# Designing a minibinder for a UPF0033 domain-containing protein

Target, a UPF0033 domain-containing protein: MTETVIYDLRGLKCPLPVLKTRRRMADMKPGDELVVETSDPLAGIDIPHFCNEDGHELVAQERLDAGHRFHIRKGGITPA

Starting binder: DDDDDDDDDVEELSRLFNEGFDRILRLVASGRISIRDLRRLVRRFLRRFGRHVRSAESQWLYRFQARLFAFIIELIARARRRDD

Predicted structure:
């Protein structure tokens, strides 16, 4: 069954969207995907930066009317 | 004893970051602050933020915020150099 879950983080100010995304992804397995929606303009910088630092793949990024939608694939082993 | 305690320091760091970023945006929009003064201001924010680090999660957030500020300042500096 499709396990694509939209994690609605609209209304939250940076850095809460990136922190909550990181917390959610801690329970995921490598290769799992998460869709995150945000409204804070700074999340357009935060989320890509987080993916790069923690080794996750930003599969897609979409502009919405008031924010962004991010498709993230959990990477392999994250450095401790 | 539980991970619940981490949320208090994380929420405080989040609030402090938001206030600091808001101030940086207003100063940059005014056009009156130099890159040197922006870097000094960010160092002051980061010293304050560091006093709230109490967990591995808040340590990660602190480091992330520091790198993000450095990245944003570099973007501003590059934009100003392109305006001859």
């Amino acid at each position: 069954m499709t396990e694509t879950v939209i994690y609605d983080l609209r209304g939250l100010k940076c850095p809460l969207p990136v922190l909550k995304t990181r917390r959610r992804m801690a329970d995921m397995k490598p290769g799992d995907e998460l869709v995150v929606e945000t409204s804070d303009p700074l999340a357009g910088i935060d989320i890509p930066h987080f993916c790069n630092e923690d080794g996750h793949e930003l599969v897609a990024q979409e502009r919405l009317d008031a924010g962004h939608r991010f498709h993230i694939r959990k990477g392999g082993i994250t450095p401790a | 004893d539980d991970d619940d305690d981490d949320d208090d320091d994380v929420e405080e760091l989040s609030r402090l970051f938001n206030e600091g970023f808001d101030r940086i945006l207003r100063l940059v929009a005014s056009g009156r602050i130099s890159i040197r003064d922006l870097r000094r201001l960010v160092r002051r924010f980061l010293r304050r933020f560091g006093r709230h680090v109490r967990s591995a999660e808040s340590q990660w957030l602190y480091r992330f915020q520091a790198r993000l500020f450095a990245f944003i300042i570099e973007l501003i500096a590059r934009a100003r150099r392109r305006d001859d």

All structures and binding effects here are computed predictions, not measurements.

## Glu57Ala/Trp60Pro

Would you expect Glu57Ala/Trp60Pro to help this binder engage the target?

Result: No, it should greatly hinder engagement. In binder helix 3, Glu57 originally contacts target Leu19 and forms a salt bridge with Arg23, while Trp60 rests against target Arg22 and Phe50. The variant cannot be placed reliably, plausibly because both side chains are lost and proline disrupts helices. The starting design stays.

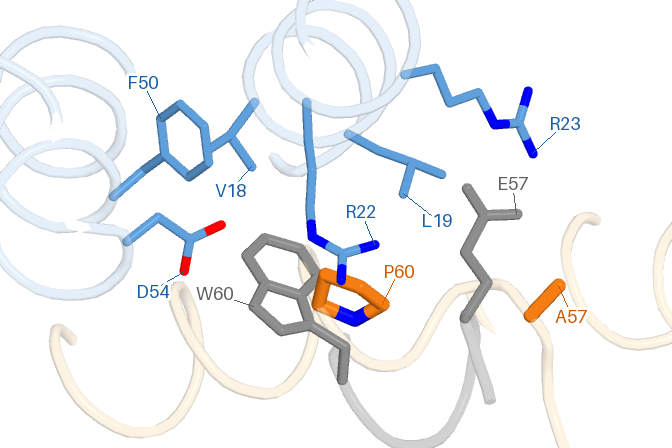
Glu57Ala/Trp60Pro overlaid on the earlier pose, with old side chains gray, new ones orange, and target residues, including Arg22, Arg23 and Phe50, blue. In every panel, a dashed line is a polar contact in that particular model; the text follows the consensus of the predictions, so the two can differ.

## Phe17Ile

Is the Phe17Ile variant predicted to be the better binder?

Result: Yes, predicted better, and it is kept. In binder helix 1, Phe17 touches target Cys14, Pro15 and Leu42; isoleucine retains only Pro15. Binder Phe21 gains target Cys14, while binder Ser14 loses target Leu16. The smaller side chain may let its neighbours settle better.

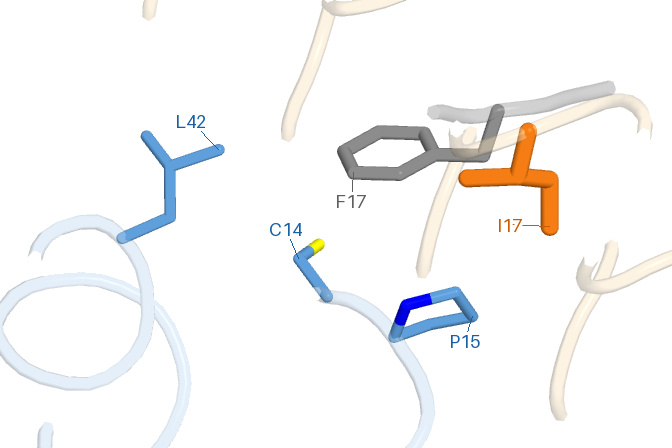
Phe17Ile beside target Cys14, Pro15 and Leu42.

## Ser14Ala/Phe64His

How would you characterise the binding outcome of Ser14Ala/Phe64His?

Result: Predicted binding is about unchanged, so neither substitution is kept. Binder position 14 still touches target Pro15. Histidine keeps phenylalanine's contacts with target His49 and Phe50, loses Val18 and hydrogen-bonds to Asp46, perhaps an even trade.

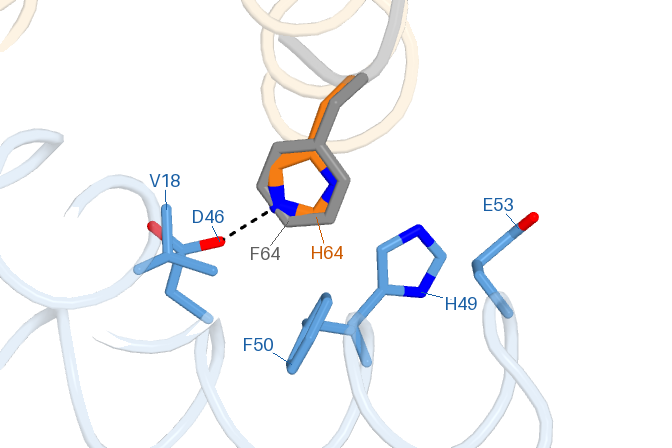
Phe64His among target Val18, Asp46, His49 and Phe50.

## Ser14Ala

Is Ser14Ala alone expected to bind more strongly than the best design so far?

Result: No, it is modelled as roughly equivalent, and Ser14 stays. Both side chains lie against target Pro15, suggesting that serine's hydroxyl adds little.

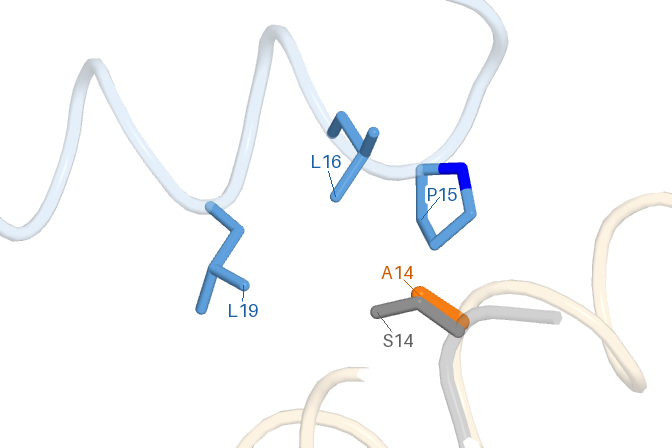
Ser14Ala near target Pro15, Leu16 and Leu19.

## Arg67Tyr/Phe71Leu

Should Arg67Tyr/Phe71Leu help the binder engage?

Result: Yes, it should help, and both are carried forward. Binder position 67 exchanges a salt bridge with target Glu53 for packing against His49, while position 71 still only grazes target Ile45. Binder Gln65 gains target Pro15, and binder Trp60 loses target Phe50. Helix 3 may sit better overall, but neither substitution can be credited alone.

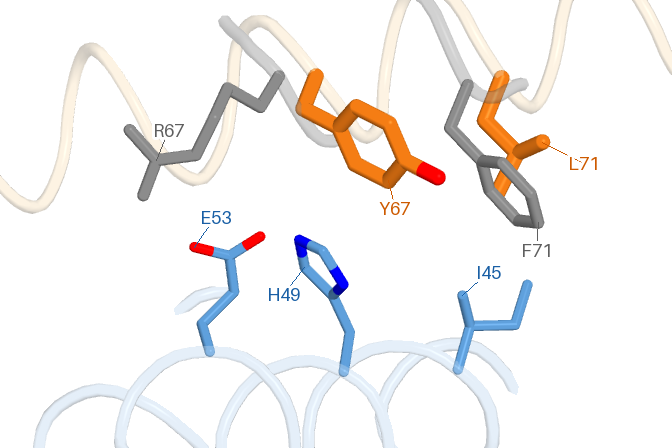
Arg67Tyr/Phe71Leu with target Ile45, His49 and Glu53.

## Phe64Asn

Is Phe64Asn predicted to make a better binder?

Result: No, predicted comparable, so it is not adopted. Asparagine only brushes target Val18, Asp46, His49 and Phe50, which the ring covered. New contacts may compensate: binder Trp60, Leu68 and Ile72 reach target Phe50, Asp46 and Leu42, respectively.

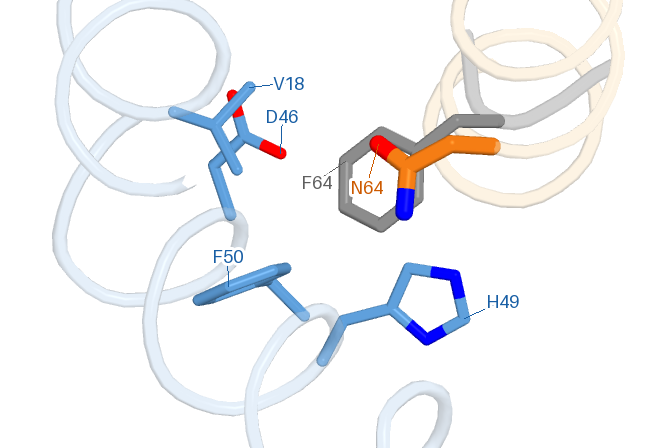
Phe64Asn facing target Val18, Asp46, His49 and Phe50.

## Val10Leu/Ile17Arg/Asn18Phe

What happens to binding with Val10Leu/Ile17Arg/Asn18Phe?

Result: Predicted binding is greatly impaired, and the variant is dropped. Binder position 10 keeps target Leu19, but Arg17 leaves target Pro15 for a salt bridge with Asp46. Phe18 loses asparagine's hydrogen bond to the target Cys14 backbone. The binder shifts, and its Ser14 and Gln65 also leave Pro15. Disturbed packing around this target loop may outweigh the new contacts.

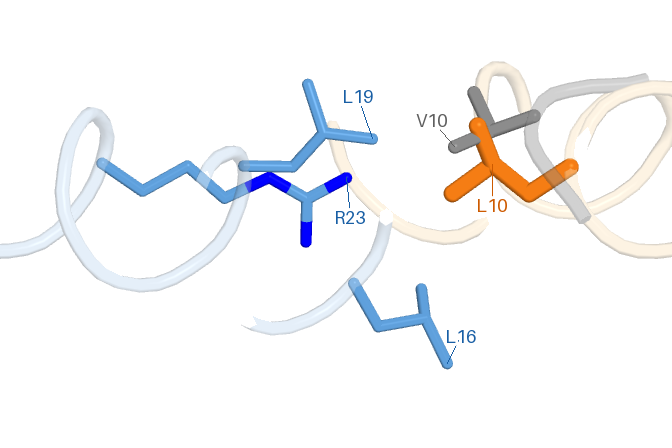
Val10Leu near target Leu16, Leu19 and Arg23, with the old binder overlaid on the new pose.

## Trp60Ala/Leu61Tyr/Leu71Phe

Should Trp60Ala/Leu61Tyr/Leu71Phe bind more strongly than the best design so far?

Result: No, it is predicted far weaker and is discarded. Beforehand, binder Trp60 meets target Val18 and Arg22, Leu61 meets target Pro15, and Leu71 skims target Ile45. Afterwards, no dependable bound arrangement emerges. Removing tryptophan's broad surface or crowding Pro15 could be responsible.

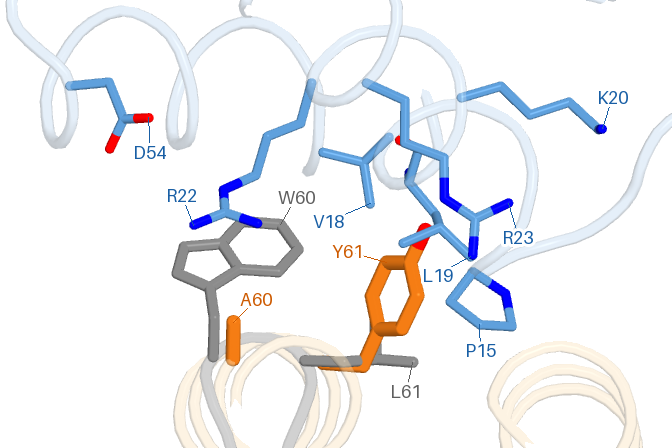
Trp60Ala/Leu61Tyr overlaid on the earlier pose, near target Pro15, Val18 and Arg22.

## Leu61Lys

Would you expect Leu61Lys to help engagement?

Result: No, it should hinder it severely, so Leu61 stays. Replacing this leucine, which sits against target Pro15, is enough to leave the binder's placement uncertain. Proline's nonpolar ring probably makes a poor partner for a charged side chain.

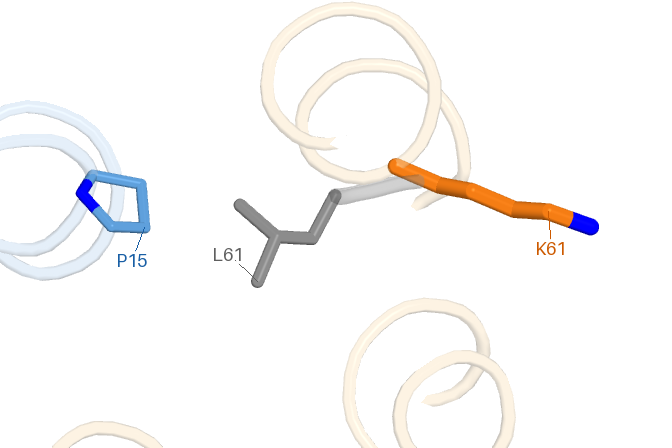
Leu61Lys beside target Pro15.

## Leu25Lys/Glu57Gln/Phe64Arg

Is Leu25Lys/Glu57Gln/Phe64Arg predicted to be the better binder?

Result: No, predicted far worse, and it is set aside. Binder position 25 loses its faint contact with target Leu42, and position 57 loses its salt bridge to target Arg23. Arg64 forms salt bridges with target Asp46 and Glu53 but gives up Val18 and His49. The new charge pairs apparently cannot offset the combined losses.

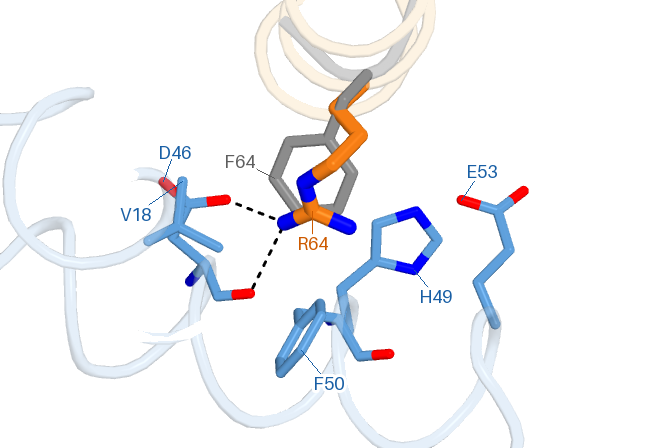
Phe64Arg among target Asp46, His49, Phe50 and Glu53.

## Asp7Glu/Leu68Phe

How does Asp7Glu/Leu68Phe affect binding?

Result: Computed binding is impaired, and the pair is not kept. Binder position 7 has no lasting target contact either way. Leu68 touches target Ile45, whereas phenylalanine also reaches Cys14, Leu42 and Asp46. Added contacts do not explain the decline, though the ring may fit awkwardly among its present neighbours.

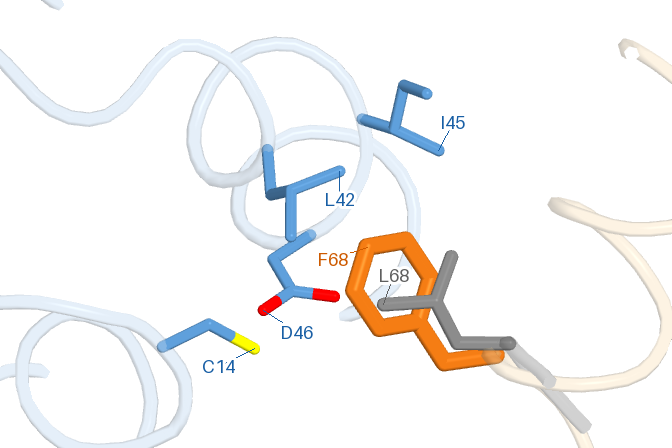
Leu68Phe with target Cys14, Leu42, Ile45 and Asp46.

## Leu25Ile/Trp60Phe/Leu68His

Is Leu25Ile/Trp60Phe/Leu68His modelled as stronger than the best design so far?

Result: No, it is modelled as much weaker and is dropped. Ile25 loses a light touch on target Leu42, while Phe60 retains target Val18 and Arg22 and adds Phe50. His68 trades target Ile45 for a hydrogen bond to Asp46. Binder Val10 and Gln65 also lose target Leu19 and Pro15, respectively. Lost nonpolar packing may matter, but no single cause is isolated.

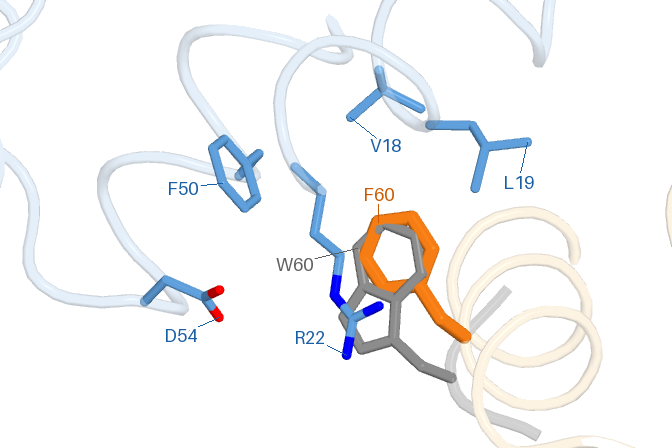
Trp60Phe near target Val18, Arg22 and Phe50.

## Phe64Asn/Tyr67Gly/Leu68Phe

Would Phe64Asn/Tyr67Gly/Leu68Phe help the binder engage?

Result: Yes, it should help, and all three are kept. Gly67 gives up most of tyrosine's contact with target His49, which now hydrogen-bonds to the binder backbone at Asn64 and Phe68. The new ring lies against target Ile45, Asp46 and His49. Binder Trp60 gains target Phe50 and a hydrogen bond to Asp54.

Phe64Asn alone was neutral, and Leu68Phe belonged to a losing pair, so context seems important. Smaller residues at 64 and 67 may make room for the ring and let the backbone approach.

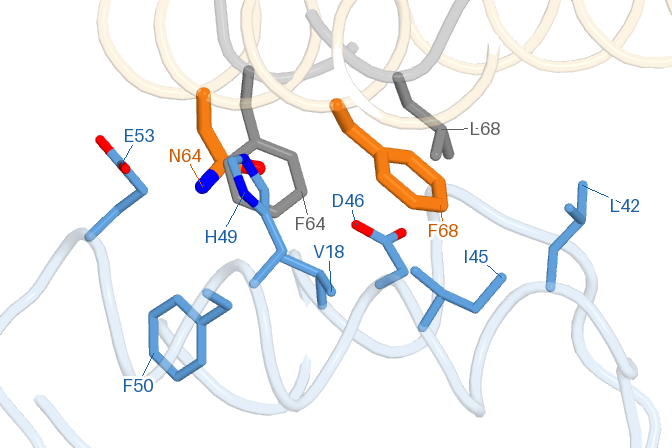
Phe64Asn/Leu68Phe facing target Ile45, Asp46, His49 and Phe50.

## Asp1Ser/Asp4Glu/Asp7Glu

Is the Asp1Ser/Asp4Glu/Asp7Glu variant predicted to bind better?

Result: Yes, predicted better, and it becomes the best design so far. These positions in the binder's N-terminal loop make no persistent target contact before or after, so contacts do not explain the gain.

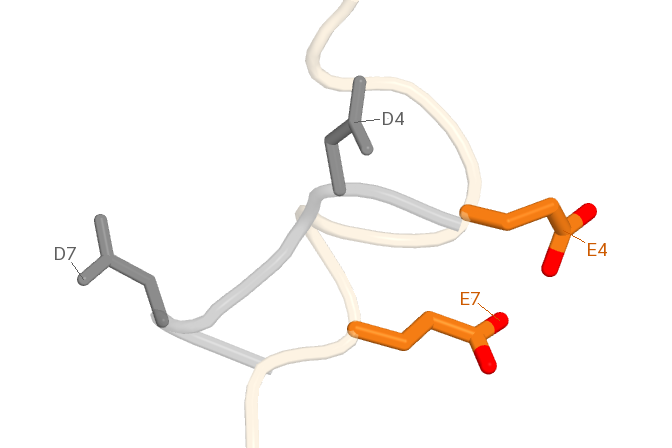
Asp4Glu/Asp7Glu, with the old binder overlaid on the new pose and no target residue close enough to draw.

## Asn18Ser

How would you describe the effect of Asn18Ser?

Result: Predicted binding is essentially unchanged, and Asn18 stays. Serine loses the hydrogen bond to the target Cys14 backbone and only skims Lys13, Cys14 and Pro15. That bond therefore appears dispensable.

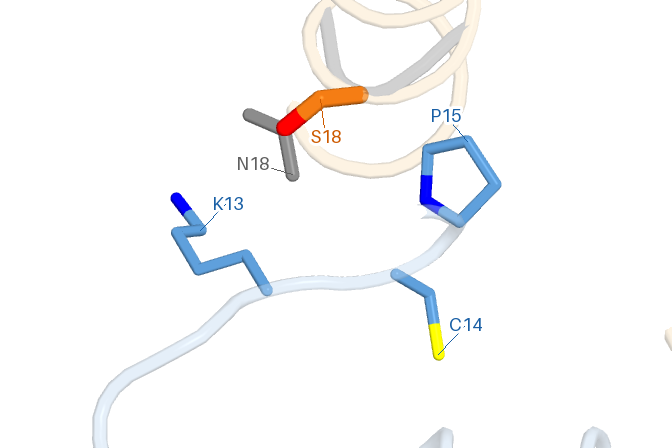
Asn18Ser beside target Lys13, Cys14 and Pro15.

## Asn18Ser/Leu75Met

Should Asn18Ser/Leu75Met bind more strongly than the best design so far?

Result: No, it is predicted about equivalent and is not kept. Ser18 again loses the hydrogen bond, methionine preserves leucine's contact with target Ile45, and binder Asp22 gains a salt bridge to target Lys13. These effects may be small or may cancel.

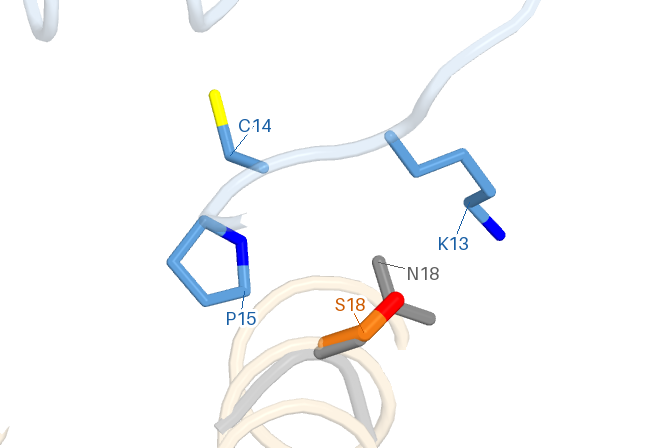
Asn18Ser in this pair, near target Lys13, Cys14 and Pro15.

## Arg15Gln/Phe21Leu/Ile33Val

Would you expect Arg15Gln/Phe21Leu/Ile33Val to help engagement?

Result: No, predicted engagement seems unaffected, and none is adopted. Binder positions 15 and 33 form no stable target contacts. Leu21 meets target Cys14 and Leu42 as phenylalanine does, suggesting that an aromatic ring is unnecessary there.

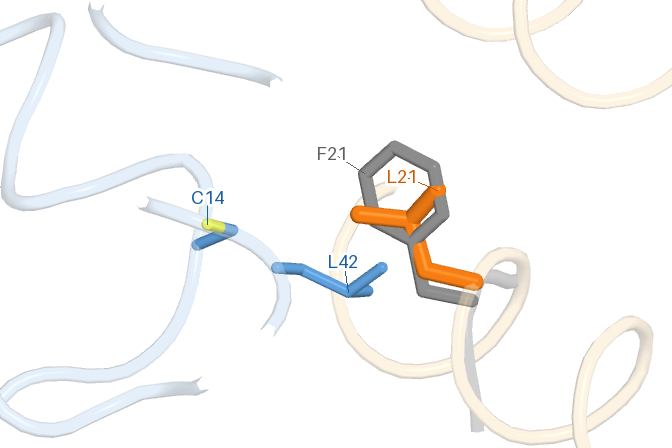
Phe21Leu against target Cys14 and Leu42.

## What this target wants from a binder

The best design overall: SDDEDDEDDVEELSRLINEGFDRILRLVASGRISIRDLRRLVRRFLRRFGRHVRSAESQWLYRNQAGFFALIIELIARARRRDD

It carries Asp1Ser/Asp4Glu/Asp7Glu/Phe17Ile/Phe64Asn/Arg67Gly/Leu68Phe/Phe71Leu and is predicted to bind far better than the start, with a confidently modelled interface.

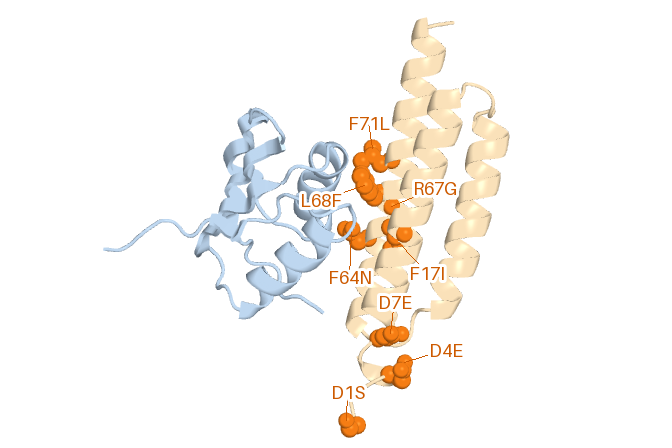
The final complex, with the target pale blue, the binder pale orange and side chains that differ from the start as orange spheres.

On binder helix 1, the predictions favor mostly nonpolar packing: Val10 on target Leu19, isoleucine at 17 and serine or alanine at 14 on target Pro15, and Leu25 with phenylalanine or leucine at 21 on target Leu42.

On helix 3, they favor Leu61 against target Pro15, acidic Glu57 beside target Arg23, and broad Trp60 across target Val18, Arg22, Phe50 and Asp54, although positions 57 and 60 are never varied alone. Asn64, Gly67 and Phe68 are favored as a set around target His49, with nonpolar residues at 71 and 75 covering target Ile45.

The predictions argue against lysine at binder position 61 and, less certainly because other substitutions accompany them, against arginine at 17 or removing Glu57 or Trp60. They do not favor adding salt bridges or bulk at the expense of the surrounding fit.